The starting design is an antibody Fv set against a largely helical surface of a tail fiber assembly protein from Enterobacteriaceae.

Target: MFKDGAVIKRIYTADEQQQQAESQKAALLSEAESVIQPLERAVRLNMATDEERSRLEAWERYSVLVSRVDPGKS

Starting design: VH: QVQLVQSGAEVKKPGASVKVSCKASGYIFILYAINWMRQAPGQGLEWMGWILAILDETKYADKFQGRVTFTLDTSISTAYMELSRLRSDDTAVYYCARQILAHLNLDYWGQGTLVTVSS VL: DVVMTQSPLSLPVTLGQPASISCRSSQSLVSSLGNTFLHWYLQKPGQSPQLLIYKASNRFSGVPDRFSGSGSGTDFTLKISRVEAEDVGVYYCMQSYQEPYTFGQGTKLEIK

Modelled complex:
Amino acid sequence: MFKDGAVIKRIYTADEQQQQAESQKAALLSEAESVIQPLERAVRLNMATDEERSRLEAWERYSVLVSRVDPGKS
Amino acid sequence: QVQLVQSGAEVKKPGASVKVSCKASGYIFILYAINWMRQAPGQGLEWMGWILAILDETKYADKFQGRVTFTLDTSISTAYMELSRLRSDDTAVYYCARQILAHLNLDYWGQGTLVTVSS
Amino acid sequence: DVVMTQSPLSLPVTLGQPASISCRSSQSLVSSLGNTFLHWYLQKPGQSPQLLIYKASNRFSGVPDRFSGSGSGTDFTLKISRVEAEDVGVYYCMQSYQEPYTFGQGTKLEIK
């Protein structure tokens, strides 16, 4: 019985490519949320600097735009 | 997988301009910043700035402000760096690299483009 | 600008032995949210740099567990528990806490 030990490179199927893209999007949204949550608390408690308020707005805009990206259309 | 492929080596005379391309594949191009660095022969690394498509934002290191321009063609997932008014101390290998905004790391790098400026 | 200072600049190491590289920043690299924007790269001979460690202590995907990063504030260390031949090259620390991003001057690791 022959084992294909010469298959070193992976060629990803369309389904695997879609899953990789979905995982990428999910990771970016999760990372954005970890930045957004502490900034939201600072703003809500009126403890945020002007710089922190600007960073929150930029991160929220980034998160929204990322959430709208269709992973099947790169 | 994630790959950044840069254009080939260039030889330029002082006063000319150079435009280096960086074609990305294996990821959603607009979601990550592209950073540009250079490395003079036998020297360390120097950051030149970044560009980010999804937010339409660009930053240049002050040292290069006025001489460098970053552009994108998102339809072909390609970033460009143009450096004008070249002088001999611009001789270096130029790199593009992908940046994740939450980490501000440079996780994948192009292979580098040697630009030689000589009279 | 934030100055990044590496030591040693040259590091000859016996195969299989540990190695340690120091990086010091001229100011703290820790954000108000507790993130440390210090990263380590390896540039093997004739290659582009590759990410090893991000945010001081996080190993990048595919990086062997013999590499570890530690430190806080202004003092950072990259450790290799057992040096292998493939680890030869120049190691750089980089800060992205503040623009312009800046690199250490590099540590050349060689097998002696």
């Amino acid at each position: 019985m022959f084992k294909d030990g010469a298959v070193i490179k992976r060629i990803y199927t369309a389904d695997e490519q879609q899953q990789q893209a979905e995982s990428q999007k999910a990771a970016l949204l999760s990372e954005a949320e970890s930045v957004i949550q502490p900034l939201e608390r600072a703003v809500r408690l009126n403890m945020a600097t002007d710089e922190e308020r600007s960073r929150l707005e930029a991160w929220e805009r980034y998160s929204v735009l990322v959430s709208r990206v269709d992973p099947g259309k790169s | 997988q994630v790959q950044l492929v840069q254009s080939g080596a260039e030889v330029k005379k002082p006063g000319a301009s150079v435009k280096v391309s960086c074609k990305a594949s294996g990821y959603i191009f607009i979601l990550y910043a592209i950073n540009w660095m250079r490395q003079a022969p036998g020297q360390g690394l120097e950051w030149m700035g970044w560009i980010l498509a999804i937010l339409d934002e660009t930053k240049y290191a002050d040292k290069f402000q006025g001489r460098v321009t970053f552009t994108l063609d998102t339809s072909i997932s390609t970033a460009y760096m143009e450096l004008s008014r070249l002088r001999s101390d611009d001789t270096a290998v130029y790199y593009c690299a992908r940046q994740i905004l939450a980490h501000l790391n440079l996780d994948y790098w192009g292979q580098g483009t040697l630009v030689t400026v000589s009279s | 600008d934030v100055v990044m200072t590496q030591s040693p600049l040259s590091l000859p190491v016996t195969l299989g032995q540990p190695a340690s590289i120091s990086c010091r920043s001229s100011q703290s690299l820790v954000s108000s949210l507790g993130n440390t924007f210090l990263h380590w790269y390896l540039q093997k001979p004739g290659q582009s740099p590759q990410l090893l460690i991000y945010k001081a202590s996080n190993r990048f995907s595919g990086v062997p567990d013999r590499f570890s990063g530690s430190g806080s504030g202004t003092d950072f260390t990259l450790k290799i528990s057992r040096v292998e031949a493939e680890d030869v090259g120049v190691y750089y620390c980089m800060q992205s806490y503040q623009e312009p991003y800046t690199f250490g001057q590099g540590t050349k690791l060689e097998i002696k």

With each chain numbered sequentially, VH Ile28, Leu31 and Tyr32 of CDR-H1 sit around target Gln24 and Leu28. VH Ile54 and Leu55 of CDR-H2 join VH Leu101 of CDR-H3 around target Tyr62, while VH Ala102 and His103 meet target Glu31. VL contributes little beyond Leu33, which rests on target Pro38. All structures and outcomes here are computed, not measured, with each effect resting on a model's assessment of the predicted interface. Each step mutates the incumbent, the best design so far.

## Step 1: VL Leu33

Consider VL Leu33→Phe, at the CDR-L1 contact with target Pro38. Predicted affinity is about that of the starting design, which remains the incumbent. The ring reaches target Leu39 as well as Pro38, but the extra hydrophobic contact apparently adds little.

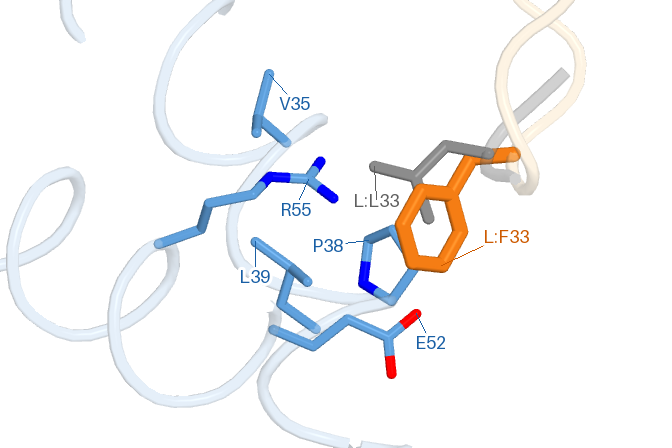
VL Leu33→Phe, with the old side chain gray, the new one orange, and target residues including Pro38 and Leu39 blue. These views use one predicted model apiece and draw its polar contacts as dashes; only those that persist from model to model count as bonds in the text.

## Step 2: VH Tyr27, Leu31 and Tyr32

VH Tyr27→Val, Leu31→Gly and Tyr32→His come together. Tyr27 grazes target Gln24; Leu31 lies against target Leu28 and Val66, with a backbone hydrogen bond to Tyr62; Tyr32 touches target Leu28 and hydrogen-bonds to Gln24. The combination is expected to weaken binding. The variant cannot be placed reliably, so its contacts are unknown, though lost hydrophobic surface and a more flexible loop are plausible causes.

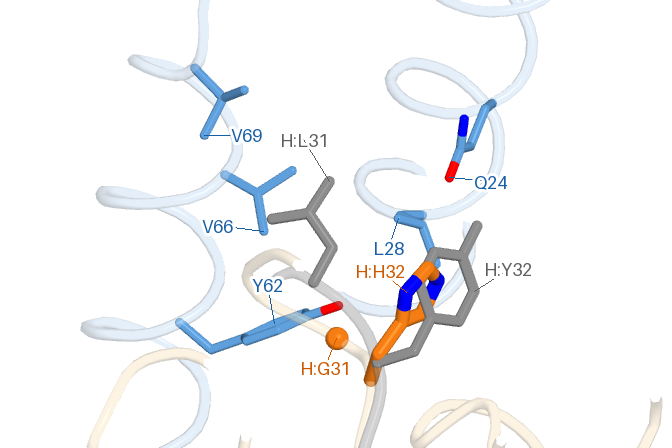
VH Leu31→Gly and Tyr32→His, laid onto the incumbent's pose near target Gln24, Leu28 and Tyr62.

## Step 3: VH Tyr32, Leu55 and His103

VH Tyr32→Val, Leu55→Asp and His103→Tyr replace residues that contact target Gln24, Tyr62 and Glu31, respectively. With the incumbent as the baseline, the trio lowers predicted affinity. The modelled placement is again uncertain. Replacing two hydrogen-bonding residues and putting a charge at a hydrophobic contact could each contribute.

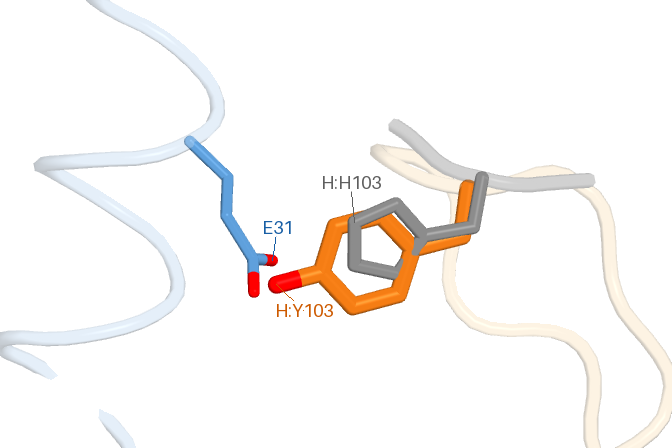
VH His103→Tyr, laid onto the incumbent's pose beside target Glu31.

## Step 4: VL Ser31

VL Ser31→Asp changes a CDR-L1 residue with no consistent target contact. Once it is introduced, the Fv is predicted to be a far tighter binder, and it becomes the incumbent. Asp31 forms a salt bridge with target Arg55. The carboxylate probably helps by pairing with a charge that serine leaves unused, without giving up an existing contact.

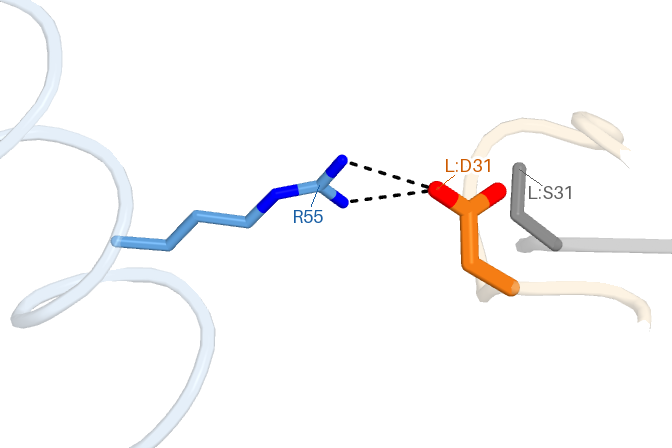
VL Ser31→Asp beside target Arg55.

## Step 5: VH Ile100

Consider VH Ile100→Arg in CDR-H3, where isoleucine only brushes target Glu31. Relative to the incumbent, predicted affinity is raised, and the mutation is carried forward. Arg100 lies against target Leu28 and forms a salt bridge with Glu31. A long, positive side chain seems to suit this acidic neighbour well enough to outweigh the loss of the hydrogen bond from VH Tyr32 to target Gln24.

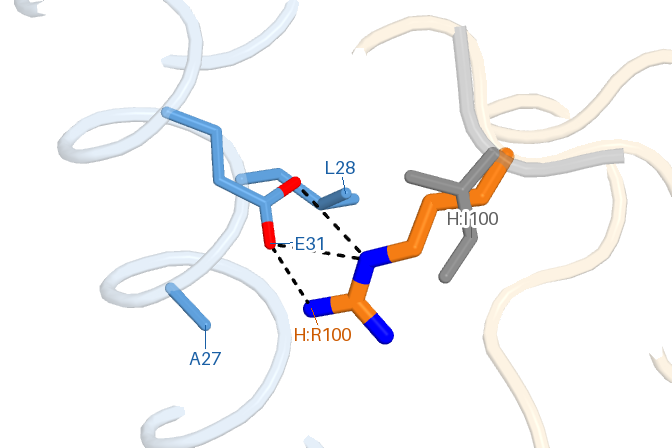
VH Ile100→Arg with target Ala27, Leu28 and Glu31.

## Step 6: VH Leu31, VL Ser32 and Leu33

VH Leu31→Ala accompanies VL Ser32→Asn and Leu33→Phe. In the incumbent, VH Leu31 touches target Leu28 and Val66, VL Ser32 hydrogen-bonds to target Glu52, and VL Leu33 covers target Val35, Pro38 and Leu39. The set is expected to improve binding, and all three mutations are kept.

VH Ala31 gives up the leucine's packing but retains its backbone hydrogen bond to target Tyr62. VL Asn32 keeps the bond to target Glu52, and VL Phe33 trades target Val35 for Glu52. VH Ile28 also shifts from target Ala21 to Lys25. No single mutation can take the credit, and VL Phe33 alone is neutral in the earlier background of step 1.

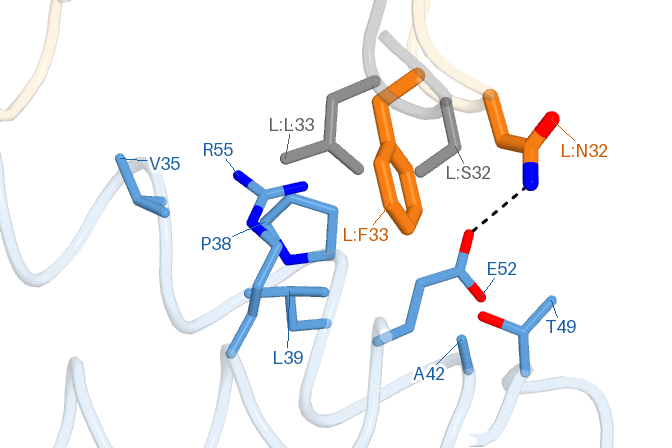
VL Leu33→Phe and Ser32→Asn near target Pro38, Leu39 and Glu52.

## Step 7: VH Leu101

VH Leu101→Phe enlarges a residue nestled against target Trp59 and Tyr62. Compared with the incumbent, it lowers computed affinity. Phenylalanine keeps both partners, VH Ala102 gains target Trp59, and VH Ile28 loses target Ser74. These contacts do not clearly explain the drop; a rigid ring may fit less comfortably here.

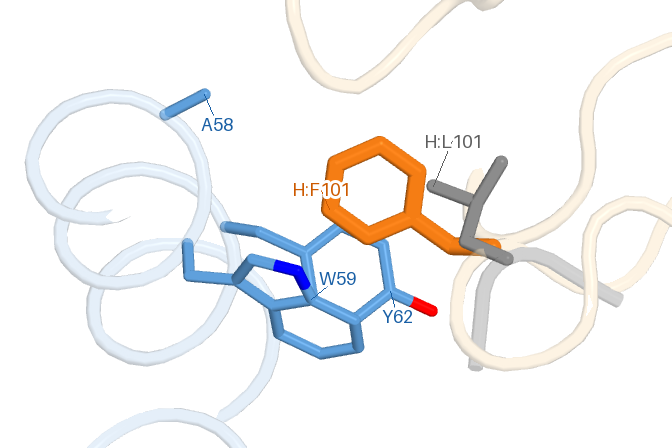
VH Leu101→Phe with target Ala58, Trp59 and Tyr62.

## Step 8: VL Asn32

VL Asn32→Tyr replaces a hydrogen-bond partner of target Glu52. With it in place, the Fv is modelled as a weaker binder. The tyrosine hardly meets Glu52, and VL Phe33 loses its contact there too. The ring is probably too long to position its hydroxyl where a short polar group can bond.

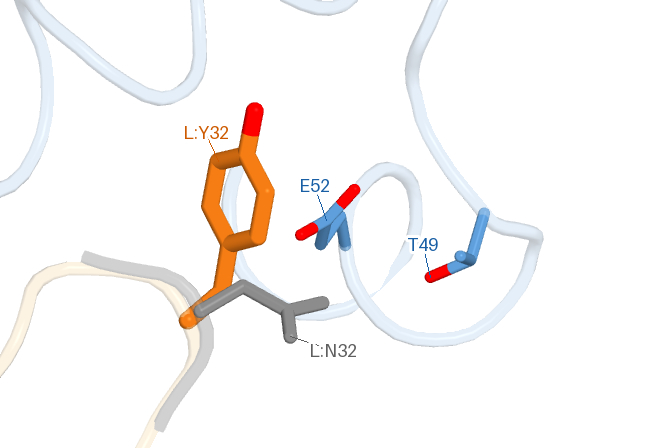
VL Asn32→Tyr near target Thr49 and Glu52.

## Step 9: VH Leu55

Consider VH Leu55→Trp, where leucine lies against target Arg61 and Tyr62. Predicted affinity falls below the incumbent's. Tryptophan keeps Tyr62 but exchanges Arg61 for target Ala58, suggesting that the bulky indole cannot settle where leucine does.

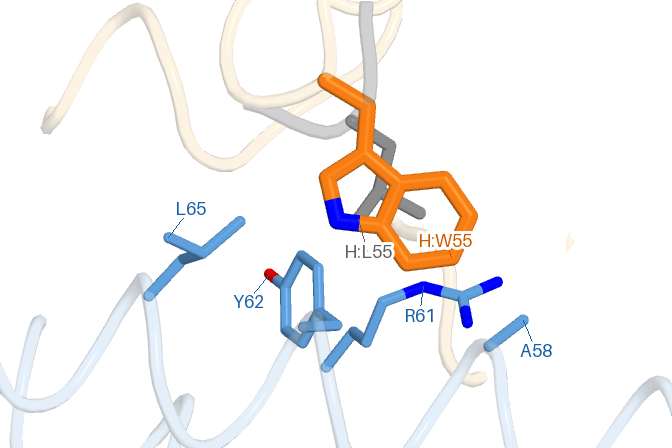
VH Leu55→Trp with target Ala58, Arg61, Tyr62 and Leu65.

## Step 10: VH Arg100

VH Arg100→Lys swaps the salt-bridge partner of target Glu31. It is expected to leave binding about as it is, so arginine stays. Lysine keeps the bridge and also lies against Glu31, which suggests that the positive charge matters more than the group carrying it. VH Ile28 loses target Ser74 here too, so that contact seems minor.

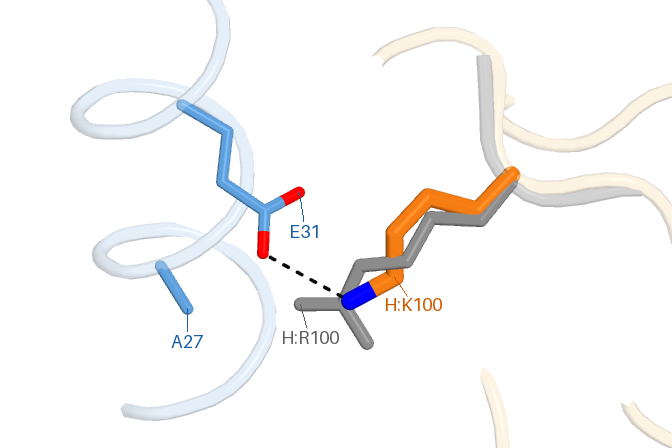
VH Arg100→Lys beside target Ala27 and Glu31.

## Step 11: VH Ile28

VH Ile28→Asn alters a residue that touches target Gln24, Lys25 and Ser74 and makes a backbone hydrogen bond to Gln24. Taking the incumbent as the baseline, it lowers predicted affinity. The backbone bond survives, but the packing disappears. Isoleucine's value likely lies in covering the nonpolar parts of these polar target residues.

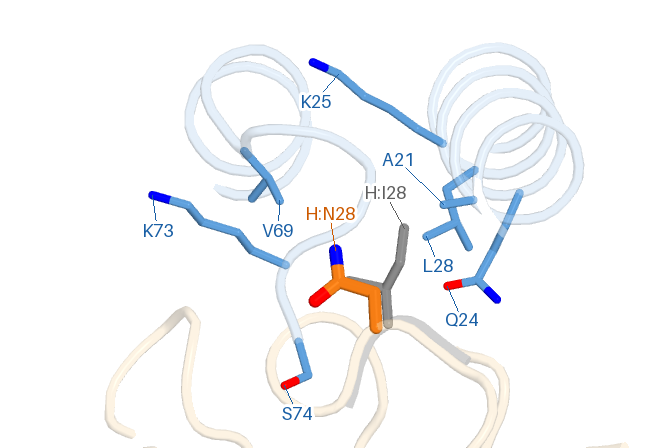
VH Ile28→Asn near target Gln24, Lys25 and Ser74.

## Step 12: VH Tyr27, Arg100 and Leu101

This step combines VH Tyr27→Arg, Arg100→Lys and Leu101→Ile. Tyr27 skims target Gln24 and Ser74, Arg100 pairs with target Glu31, and Leu101 meets target Trp59 and Tyr62. Once all three are introduced, the Fv is predicted to bind more weakly.

Lys100 and Ile101 keep those partners, while Arg27 reaches target Val69 and Lys73, bonding backbone to backbone with the latter. The Fv appears to shift: VH Ile28 loses its hydrogen bond to target Gln24, and VL Asp31 its salt bridge with target Arg55. Given step 4, the broken bridge is a plausible cause, though the responsible mutation is not isolated.

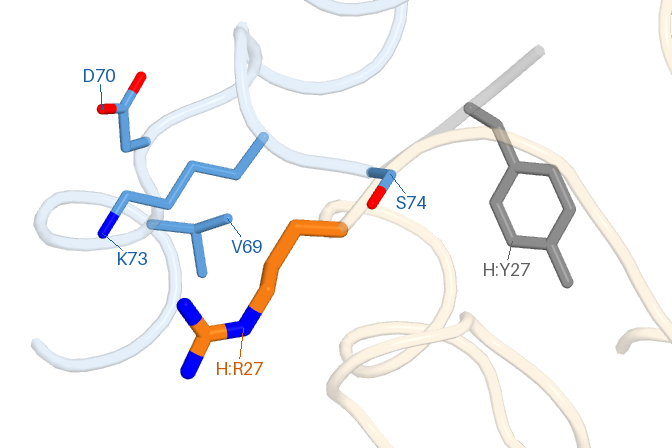
VH Tyr27→Arg near target Val69 and Lys73, with the incumbent laid onto the variant's pose.

## Step 13: VH Ile30

Consider VH Ile30→Leu, at a glancing contact with target Val69. Modelled affinity is neither clearly raised nor lowered, and the incumbent stands. Leucine makes equally faint contact, so this position probably lies too near the edge to distinguish the two isomers.

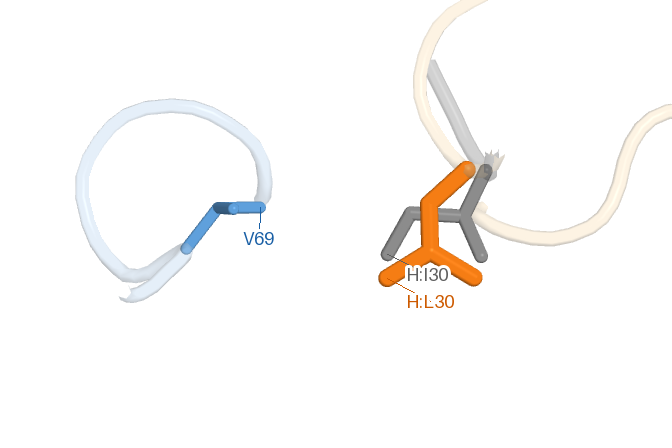
VH Ile30→Leu beside target Val69.

## Step 14: VH Ala31, Tyr32 and VL Phe33

VH Ala31→Ser and Tyr32→Asn join VL Phe33→His. Ala31 has the backbone bond to target Tyr62, Tyr32 rests on target Leu28, and Phe33 covers target Pro38, Leu39 and Glu52. Together they are expected to weaken binding greatly.

VH Ser31 keeps the backbone bond, but VH Asn32 scarcely reaches Leu28. VL His33 stays on Pro38 and Leu39 and hydrogen-bonds to Glu52, while VL Asn32 loses its own bond there. Making two hydrophobic contacts more polar at once may be costly, but the effects cannot be separated.

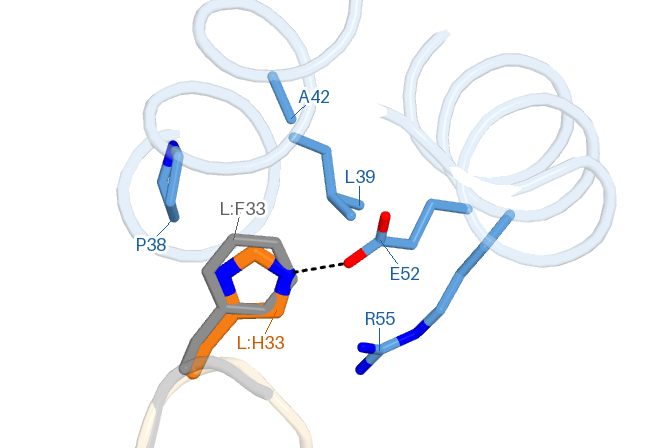
VL Phe33→His near target Pro38, Leu39 and Glu52.

## Step 15: VH Tyr32

VH Tyr32→Lys removes the ring lying on target Leu28. Predicted affinity stays near the incumbent's baseline, and tyrosine is retained. Lysine only grazes Leu28, while VH Ile28 picks up that contact and loses its backbone bond to target Gln24. The neighbour may compensate, so an aromatic ring does not seem essential here.

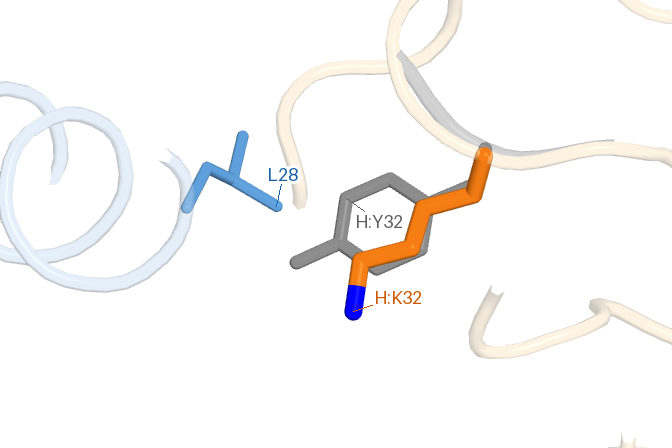
VH Tyr32→Lys beside target Leu28.

## Step 16: VL Asn32

VL Asn32→Lys puts a positive charge in place of the amide bonded to target Glu52. With this mutation, the Fv becomes a weaker binder in the prediction. No salt bridge forms: lysine merely brushes target Thr49 and Glu52, and VL Phe33 loses its Glu52 contact. As with tyrosine, the side chain is probably too long for the local geometry.

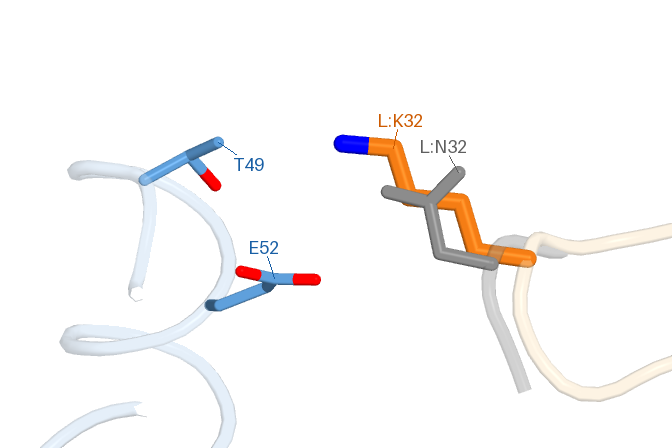
VL Asn32→Lys near target Thr49 and Glu52.

## The resulting design and its interface

The best design overall is the incumbent from step 6, predicted to bind far better than the start. It carries VH Leu31→Ala and Ile100→Arg, with VL Ser31→Asp, Ser32→Asn and Leu33→Phe, and its interface is modelled with confidence.

Final design: VH: QVQLVQSGAEVKKPGASVKVSCKASGYIFIAYAINWMRQAPGQGLEWMGWILAILDETKYADKFQGRVTFTLDTSISTAYMELSRLRSDDTAVYYCARQRLAHLNLDYWGQGTLVTVSS VL: DVVMTQSPLSLPVTLGQPASISCRSSQSLVDNFGNTFLHWYLQKPGQSPQLLIYKASNRFSGVPDRFSGSGSGTDFTLKISRVEAEDVGVYYCMQSYQEPYTFGQGTKLEIK

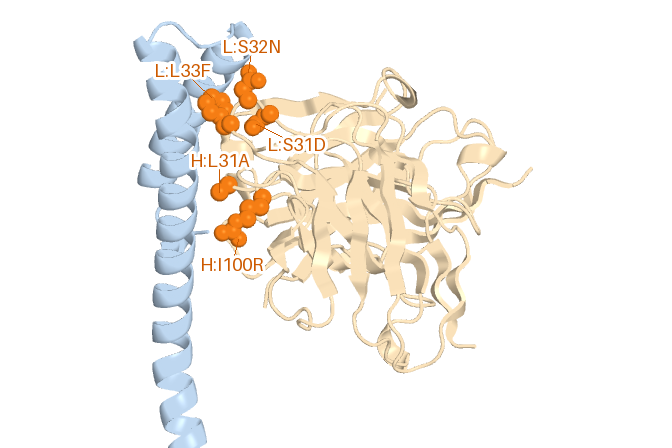
The whole complex, with the target pale blue, the binder pale orange, and side chains that differ from the start as orange spheres.

The predictions favor two well-placed charges against this target: aspartate at VL 31 for target Arg55, and arginine or lysine at VH 100 for target Glu31. They also favor aliphatic side chains around target Tyr62, supplied by VH Ile54, Leu55 and Leu101, and a hydrophobic residue at VH 28 against target Gln24 and Lys25. VL 32 suits a short hydrogen-bond donor, asparagine or serine, facing target Glu52, and VL 33 suits phenylalanine or leucine over target Pro38 and Leu39. Alanine suffices at VH 31, where the bond is made through the backbone, and VH 30 and 32 each tolerate the single mutation tried.

The changes to avoid, by these predictions, are large rings at VH 55 and 101, a small polar residue at VH 28, long side chains at VL 32 even when the charge looks complementary, and the loss of several hydrophobic side chains at once.